# Reading an antibody interface with a DUF2274 protein

A glutamate on one of the target's helices accepts hydrogen bonds from three consecutive backbone positions of the antibody's heavy-chain CDR-H3 loop. The target is a DUF2274 domain-containing protein from Alphaproteobacteria, and the binder is an antibody Fv. Nothing here is measured in a laboratory: every structure is computed, and every effect is judged from the modelled interface.

Target sequence: MSKLRITLPAEEKPVNLRVQLSAALYRDIELYAEILSVDHPGRSVEPQSLIAPMLENFITNDRSFREAKKRRLNGASP

Starting design: VH: QVQLQESGAELVRPGASVKLSCKASGYTFTYFRMNWVKQRPGQGLEWIGNIHPGNDDTNYNQKFKDKATLTVDKSSNTAYIQLSSPTSEDSAVYYCTRGRFIFLYWGQGTTLTVSA VL: DIQLTQSPALMSASPGEKVTMTCSASSSVEYMYWYQQKPRSSPKPWIYLTSKLVSGVPARFSGSGSGTSYSLTISSMEAEDAATYYCQQHSGNVATFGGGTKLELK

Computed backbone of the complex, before any changes:
């Protein structure tokens, strides 16, 4: 039985950032949270909790970025 | 689940300052604006103002800027409205309601009577 | 501040009748919100973003409009619909309510 070459993945702590948002953008995030709260009665959706999922959604669905990422990984090493 | 529990009915003399309360539960108090709405007997709804408990940002209907003061106590999840120099015109039901654009959750209302 | 004028102030309808009430704004607003209030009860959110029904609101209700002219329609009146209806808008950091339309069962 050969030894696995993979060690446990390194634990990564969340990164805390402080960012400045325009008042108009934050107002739209608040409205987004209120719509979600209306659609799911009994739930209170916090506006701040939407920021990370919105960023993930954008990056995940950016086709050009996904393709560039594949090229970088495939060219990194054999 | 989300509940807004308002203080009991109040009877006050003209000029005697009064402070009404709204205790919130079932959500993160500091993330959502609390509004106050006045309704005189047999009449419509008047928006007084709101406060954001997380940063004390406060907005008032111009009609009420010199009448009402909105505050919060974050440690007790309670919003307050203080009415200065009450007159008979201030006799009404006062509602607290949570929301920025849509007022989704409402308290049961507090009846204030300002006697002559 | 934007003023909202509701018409009519009072109306009656028999079961099955179509009901339409209006809300006019003193200047253009982006969305209208509606609340139902029955005697001795707190207002209930009813319609949001002009045309979307709050969960639990019967499908016979609809909202429409844009700019300065908005309406709430009940396609077929039912006894439980007798109530006062308020429109509300939020412009900047200020909200305002209309004066209300009291709908009675005839």
């Amino acid at each position: 039985m050969s030894k696995l070459r993979i060690t446990l993945p390194a634990e990564e702590k969340p990164v805390n950032l402080r960012v400045q948002l325009s008042a108009a953008l934050y107002r739209d995030i608040e409205l987004y949270a209120e719509i979600l709260s209306v659609d799911h009665p009994g739930r209170s959706v916090e506006p701040q909790s939407l920021i990370a999922p919105m960023l993930e959604n954008f990056i995940t669905n950016d086709r050009s970025f996904r393709e560039a990422k594949k090229r970088r990984l495939n060219g990194a090493s054999p | 689940q989300v509940q807004l529990q308002e203080s009991g009915a109040e009877l006050v003399r003209p000029g005697a300052s009064v402070k009404l309360s709204c205790k919130a539960s079932g959500y993160t108090f500091t993330y959502f604006r609390m509004n106050w709405v006045k309704q005189r007997p047999g009449q419509g709804l008047e928006w007084i103002g709101n406060i954001h408990p997380g940063n004390d940002d406060t907005n008032y209907n111009q009609k009420f800027k010199d009448k009402a003061t909105l505050t919060v106590d974050k440690s007790s999840n309670t919003a307050y409205i203080q009415l200065s120099s009450p007159t008979s015109e201030d006799s009404a039901v006062y509602y607290c309601t949570r929301g920025r654009f849509i007022f989704l959750y409402w308290g049961q209302g507090t009846t204030l009577t300002v006697s002559a | 501040d934007i003023q909202l004028t509701q018409s009519p102030a009072l109306m009656s309808a028999s079961p099955g009748e179509k009901v339409t009430m209006t809300c006019s704004a003193s200047s253009s607003v982006e969305y209208m919100y509606w609340y139902q209030q029955k005697p001795r009860s707190s207002p209930k959110p009813w319609i949001y973003l002009t045309s979307k029904l709050v969960s639990g609101v019967p499908a016979r209700f609809s909202g429409s409009g844009s700019g300065t002219s908005y309406s709430l329609t009940i396609s077929s009146m039912e006894a439980e619909d007798a109530a006062t209806y308020y429109c509300q808008q939020h412009s900047g950091n200020v909200a305002t309510f209309g004066g209300g339309t009291k709908l009675e069962l005839k």

Numbering runs sequentially along each chain, not by an antibody scheme. The glutamate is target E34, held by heavy-chain R100, F101 and I102. Target R27, E30, L31, I35, S37, V38 and D39 form the helical surface around it, and P41 to E46 lie in an adjoining loop. Each step is made on the best design so far and compared with it.

## The helix around E34 and the adjoining loop

Step 1 is light-chain S55N, classified as affinity-neutral in the prediction. This CDR-L2 serine only grazes target V38 and P41. The longer asparagine hydrogen-bonds to the V38 backbone and rests against P41. A bond at the rim may gain little because it replaces bonds to water. Serine stays.

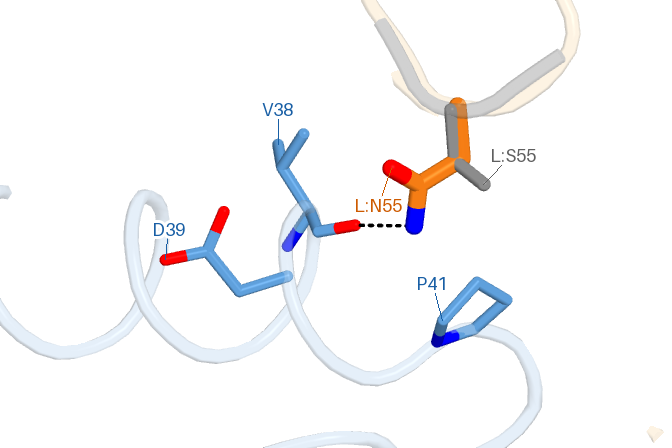
Light-chain S55N near target V38, D39 and P41, with the old side chain gray, the new one orange and target residues blue. Each close-up shows one of several predicted models, with close polar atoms joined by dashes; the text goes by what most predictions agree on, which may be fewer bonds.

Step 2 is heavy-chain G99N, and the predicted result is an improvement. Glycine in CDR-H3 hardly reaches target E34, whereas asparagine packs against it, and heavy-chain I102 gains contact with target I35. The side chain plausibly fills space beside the glutamate, and replacing a flexible glycine may also steady the loop. N99 is carried forward.

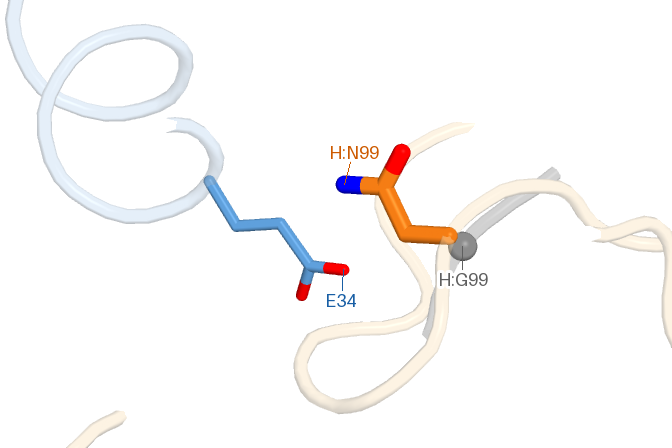
Heavy-chain G99N beside target E34.

Step 3 returns to light-chain S55N, now alongside heavy-chain N99, and the variant keeps its predicted affinity. Asparagine again lies against target P41, which serine merely brushes, but the hydrogen bond to V38 is absent. That bond therefore seems to form only in some settings. Serine stays.

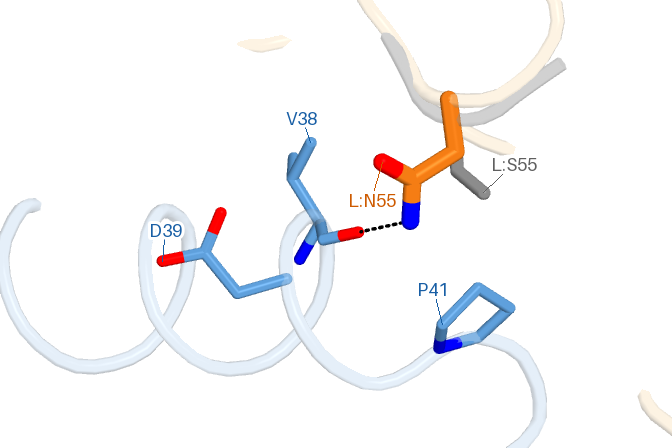
Light-chain S55N with target V38, D39 and P41.

Step 4, light-chain S55G, is computed to be affinity-neutral. Removing the side chain gives up the faint contacts with target V38 and P41, leaving no steady contact here. Serine evidently contributes little, but glycine offers no advantage and is not adopted.

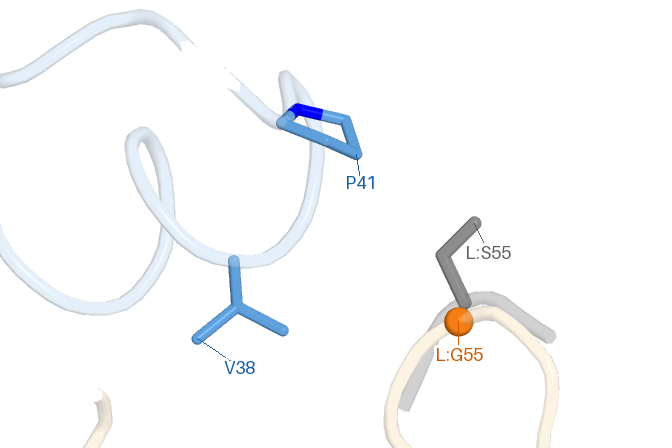
Light-chain S55G near target V38 and P41.

Step 5 is heavy-chain F101Y, which the prediction rates as a neutral change. Both rings pack against target R27, L31 and E34, and the backbone bond to E34 persists. An aromatic ring suits the leucine and the hydrocarbon stretches of the two charged side chains, while the added hydroxyl finds no partner on the target. Phenylalanine stays.

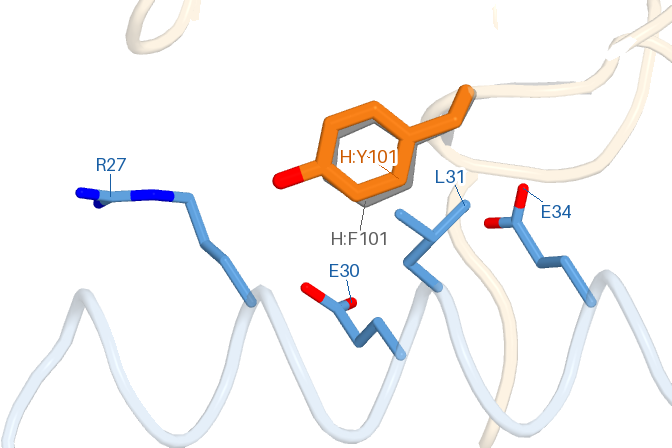
Heavy-chain F101Y among target R27, E30, L31 and E34.

In step 6, the heavy-chain R98K variant holds its modelled affinity. Arginine at the base of CDR-H3 hydrogen-bonds to target S44, and lysine does the same. Either long, positively charged donor appears adequate, so the design keeps arginine.

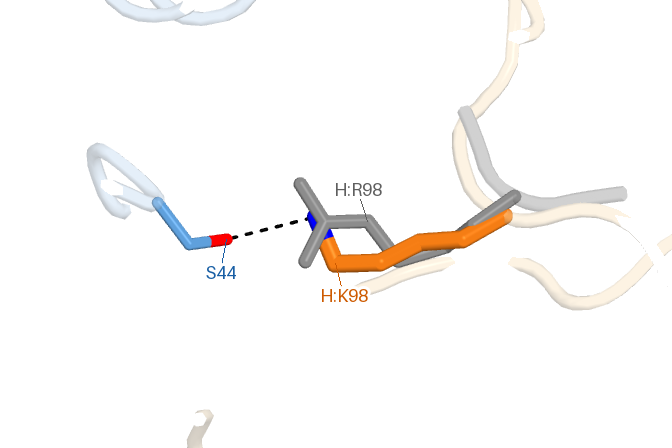
Heavy-chain R98K beside target S44.

Step 7, light-chain V54M, falls in the affinity-neutral class by prediction. Valine and methionine in CDR-L2 both pack against target V38, a hydrophobic match in either case. Heavy-chain I102 loses its contact with target I35, at no evident net cost. Valine stays.

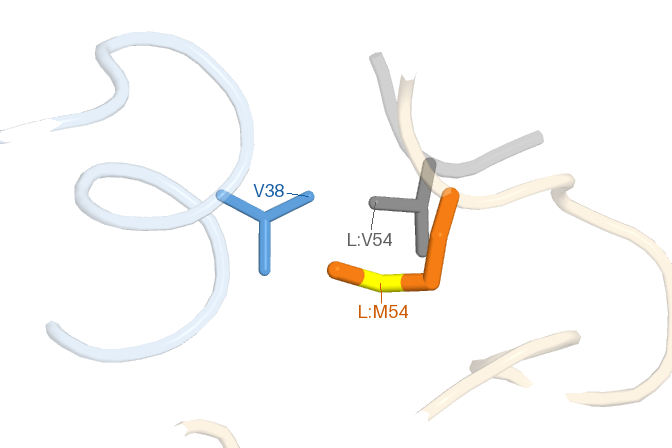
Light-chain V54M against target V38.

## CDR-H3 and its neighbors along the helix

Step 8 combines heavy-chain F101D/light-chain L49F, and the prediction is a large setback. Beforehand, F101 covers target R27, L31 and E34, while L49 in CDR-L2 rests on target I35. The variant cannot be placed reliably on the target, so its contacts are unknown. Aspartate removes a ring and could bring negative charge close to E34, and phenylalanine could crowd I35. Neither substitution is tested alone, so the loss belongs to the pair, which is discarded.

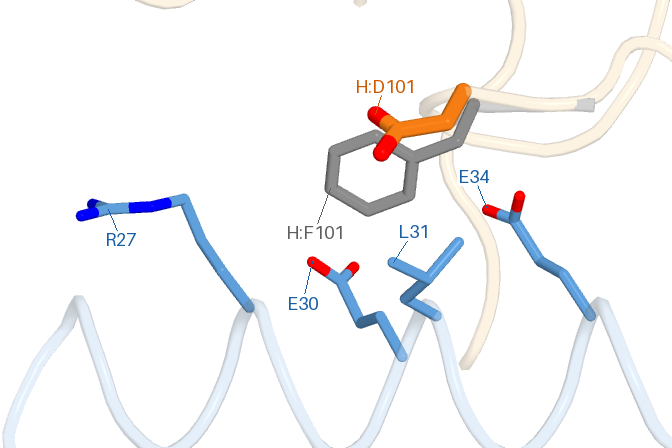
Heavy-chain F101D, with target R27, E30, L31 and E34.

In step 9, the heavy-chain I102A/light-chain G92Y variant loses predicted affinity. I102 packs against target E34, I35 and V38 and supplies a backbone bond to E34, while G92 in CDR-L3 only skims target R27. Again, no trustworthy bound arrangement emerges. Alanine may leave the hydrophobic patch uncovered, or tyrosine may not fit where glycine sits. These possibilities cannot be separated, and neither substitution is kept.

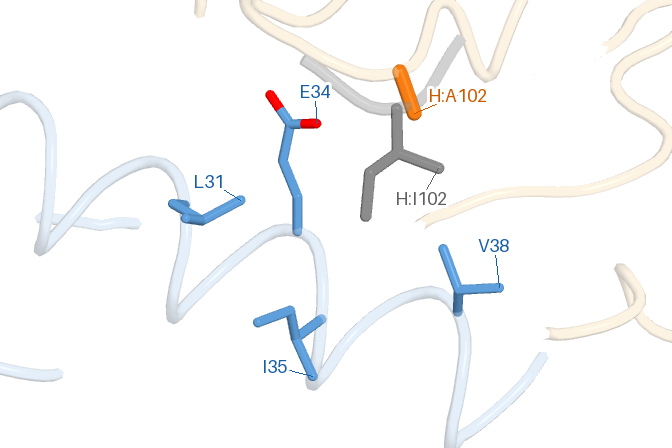
Heavy-chain I102A, with target L31, E34, I35 and V38.

Step 10, heavy-chain R33I, is predicted to be affinity-enhancing. This CDR-H1 position makes only marginal contact with target E30, before and after. The visible difference lies elsewhere: heavy-chain R100 no longer holds its positive charge close to target R27. Relief of that repulsion is a plausible, indirect explanation. I33 joins the best design so far.

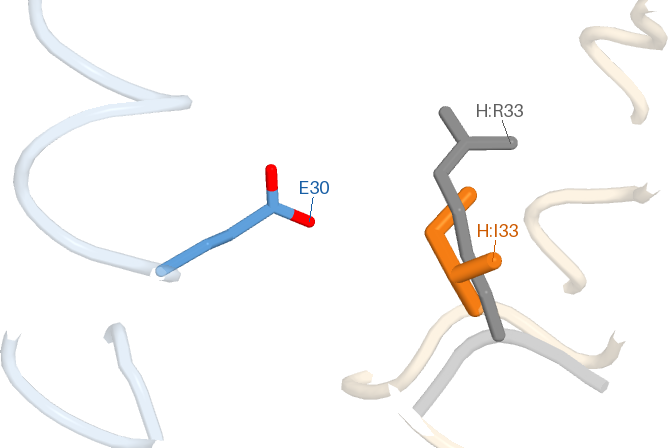
Heavy-chain R33I near target E30.

## The margins of the interface

Step 11 is heavy-chain L104G, a neutral change in the model. Leucine in CDR-H3 packs against target S37 and V38, and glycine makes no lasting contact. Meanwhile, light-chain S55 comes to rest against target D39. Either the leucine contributes little or the new contact compensates. Leucine stays.

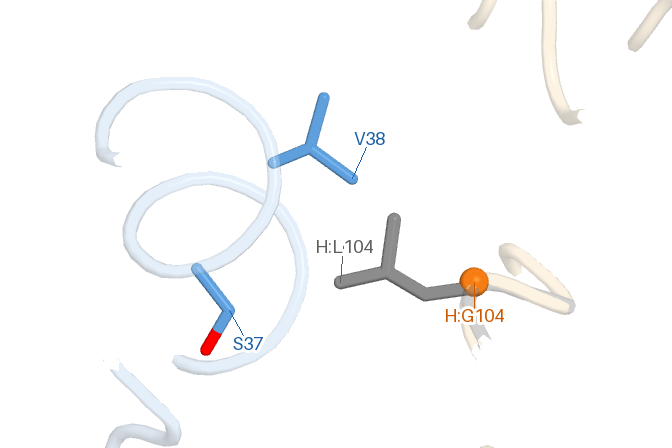
Heavy-chain L104G near target S37 and V38.

In step 12, the heavy-chain Y31H variant retains its computed affinity. Tyrosine in CDR-H1 lies against target E46 and Q48. Histidine preserves that packing and hydrogen-bonds to both. It suits these polar partners, but as in step 1, extra bonds need not bring a net gain. Tyrosine stays.

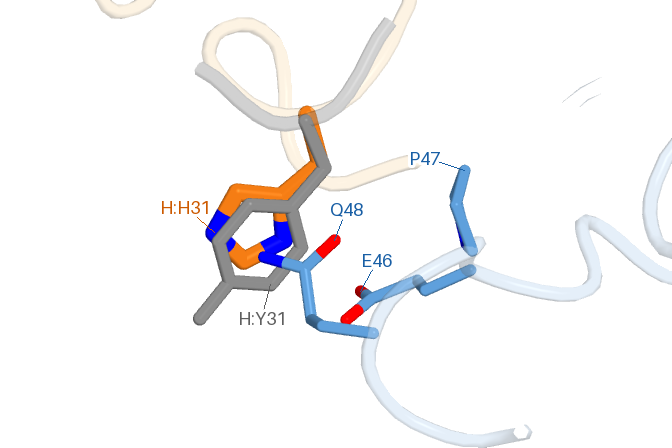
Heavy-chain Y31H with target E46, P47 and Q48.

Step 13 is light-chain H90V, which the prediction classes as affinity-enhancing. Neither residue at this CDR-L3 position touches the target consistently, so the contacts do not explain the result. An effect on loop shape or on packing within the antibody is possible. V90 is carried forward.

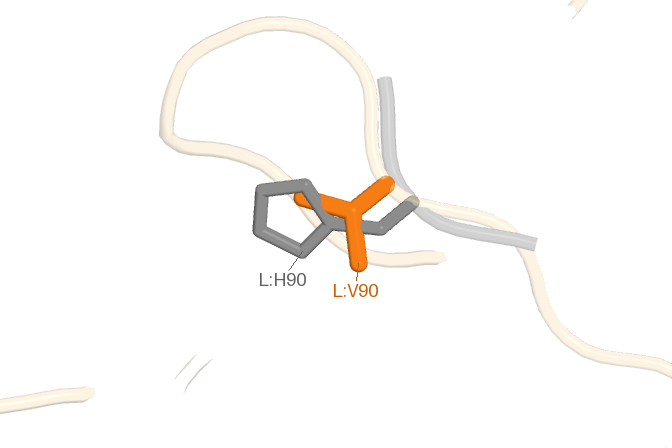
Light-chain H90V, with no target residue close enough to be drawn.

Step 14 pairs heavy-chain Y31K/light-chain S55N, and the computed outcome is an improvement. Where tyrosine packs against target E46 and Q48, lysine packs against E46 and hydrogen-bonds to Q48. Its positive charge may suit the glutamate, although no salt bridge is seen. N55 replaces serine's glancing contacts with a bond to the target V38 backbone. S55N alone is neutral in earlier designs, which hints at a role for lysine, but Y31K is never isolated and the credit stays with the pair. Both are kept.

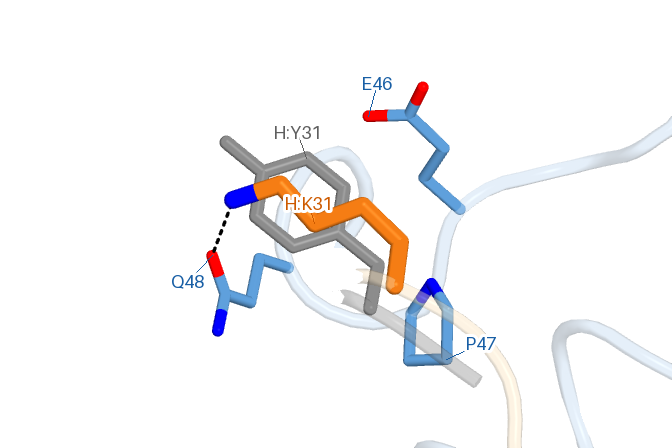
Heavy-chain Y31K with target E46, P47 and Q48.

In step 15, the heavy-chain L104V variant keeps its predicted affinity. Leucine packs against target S37 and V38, whereas the shorter valine just reaches V38. The contact of heavy-chain I102 with target I35 also disappears, as does the bond from light-chain N55 to target V38. Together with step 11, this suggests that position 104 is tolerant. Leucine stays.

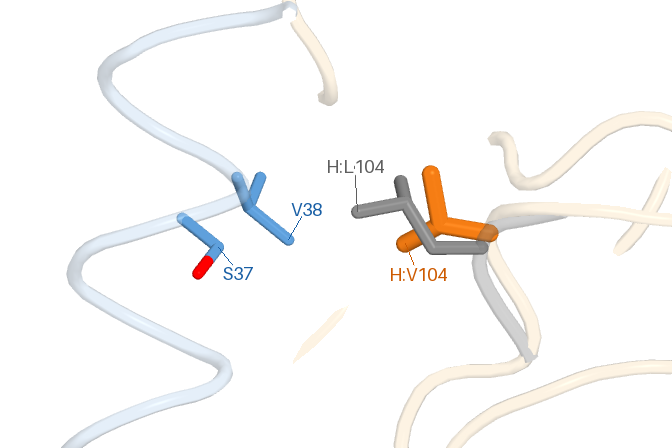
Heavy-chain L104V near target S37 and V38.

## What this target wants from a binder

The best design overall comes from step 14 and carries heavy-chain Y31K/R33I/G99N and light-chain S55N/H90V. Its interface is modelled with confidence and is predicted to be far better than the starting one.

Final design: VH: QVQLQESGAELVRPGASVKLSCKASGYTFTKFIMNWVKQRPGQGLEWIGNIHPGNDDTNYNQKFKDKATLTVDKSSNTAYIQLSSPTSEDSAVYYCTRNRFIFLYWGQGTTLTVSA VL: DIQLTQSPALMSASPGEKVTMTCSASSSVEYMYWYQQKPRSSPKPWIYLTSKLVNGVPARFSGSGSGTSYSLTISSMEAEDAATYYCQQVSGNVATFGGGTKLELK

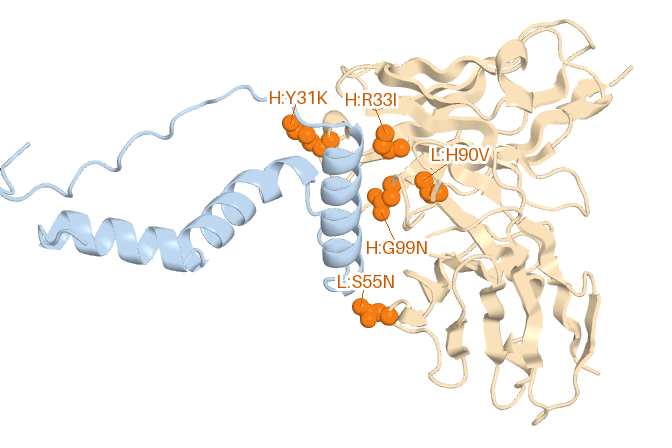
The final complex, with the target pale blue, the binder pale orange and side chains that differ from the start shown as orange spheres.

The predictions favor a CDR-H3 that grips target E34 through the backbone of heavy-chain residues 100 to 102, with asparagine at 99 packed alongside. The favored design has heavy-chain R100 in a salt bridge with target E30, a ring at 101 (phenylalanine or tyrosine) over target L31, and hydrophobic I102 over target I35 and V38. Light-chain Y48 and L49 complete that hydrophobic cover, and Y48 also hydrogen-bonds to target D39.

Toward the target loop, heavy-chain F32 lies across S44 to E46, and arginine or lysine at heavy-chain 98 donates a bond to S44. The predictions also favor heavy-chain K31 together with light-chain N55. Away from direct packing, they prefer isoleucine to arginine at heavy-chain 33 and valine to histidine at light-chain 90. Heavy-chain 104 and light-chain 54 tolerate the alternatives tried.

The predictions argue against the two paired changes that strip the ring from heavy-chain 101 or shorten heavy-chain 102 while enlarging a light-chain residue. They also suggest avoiding like-charge crowding at target R27, and not relying on an added rim hydrogen bond alone.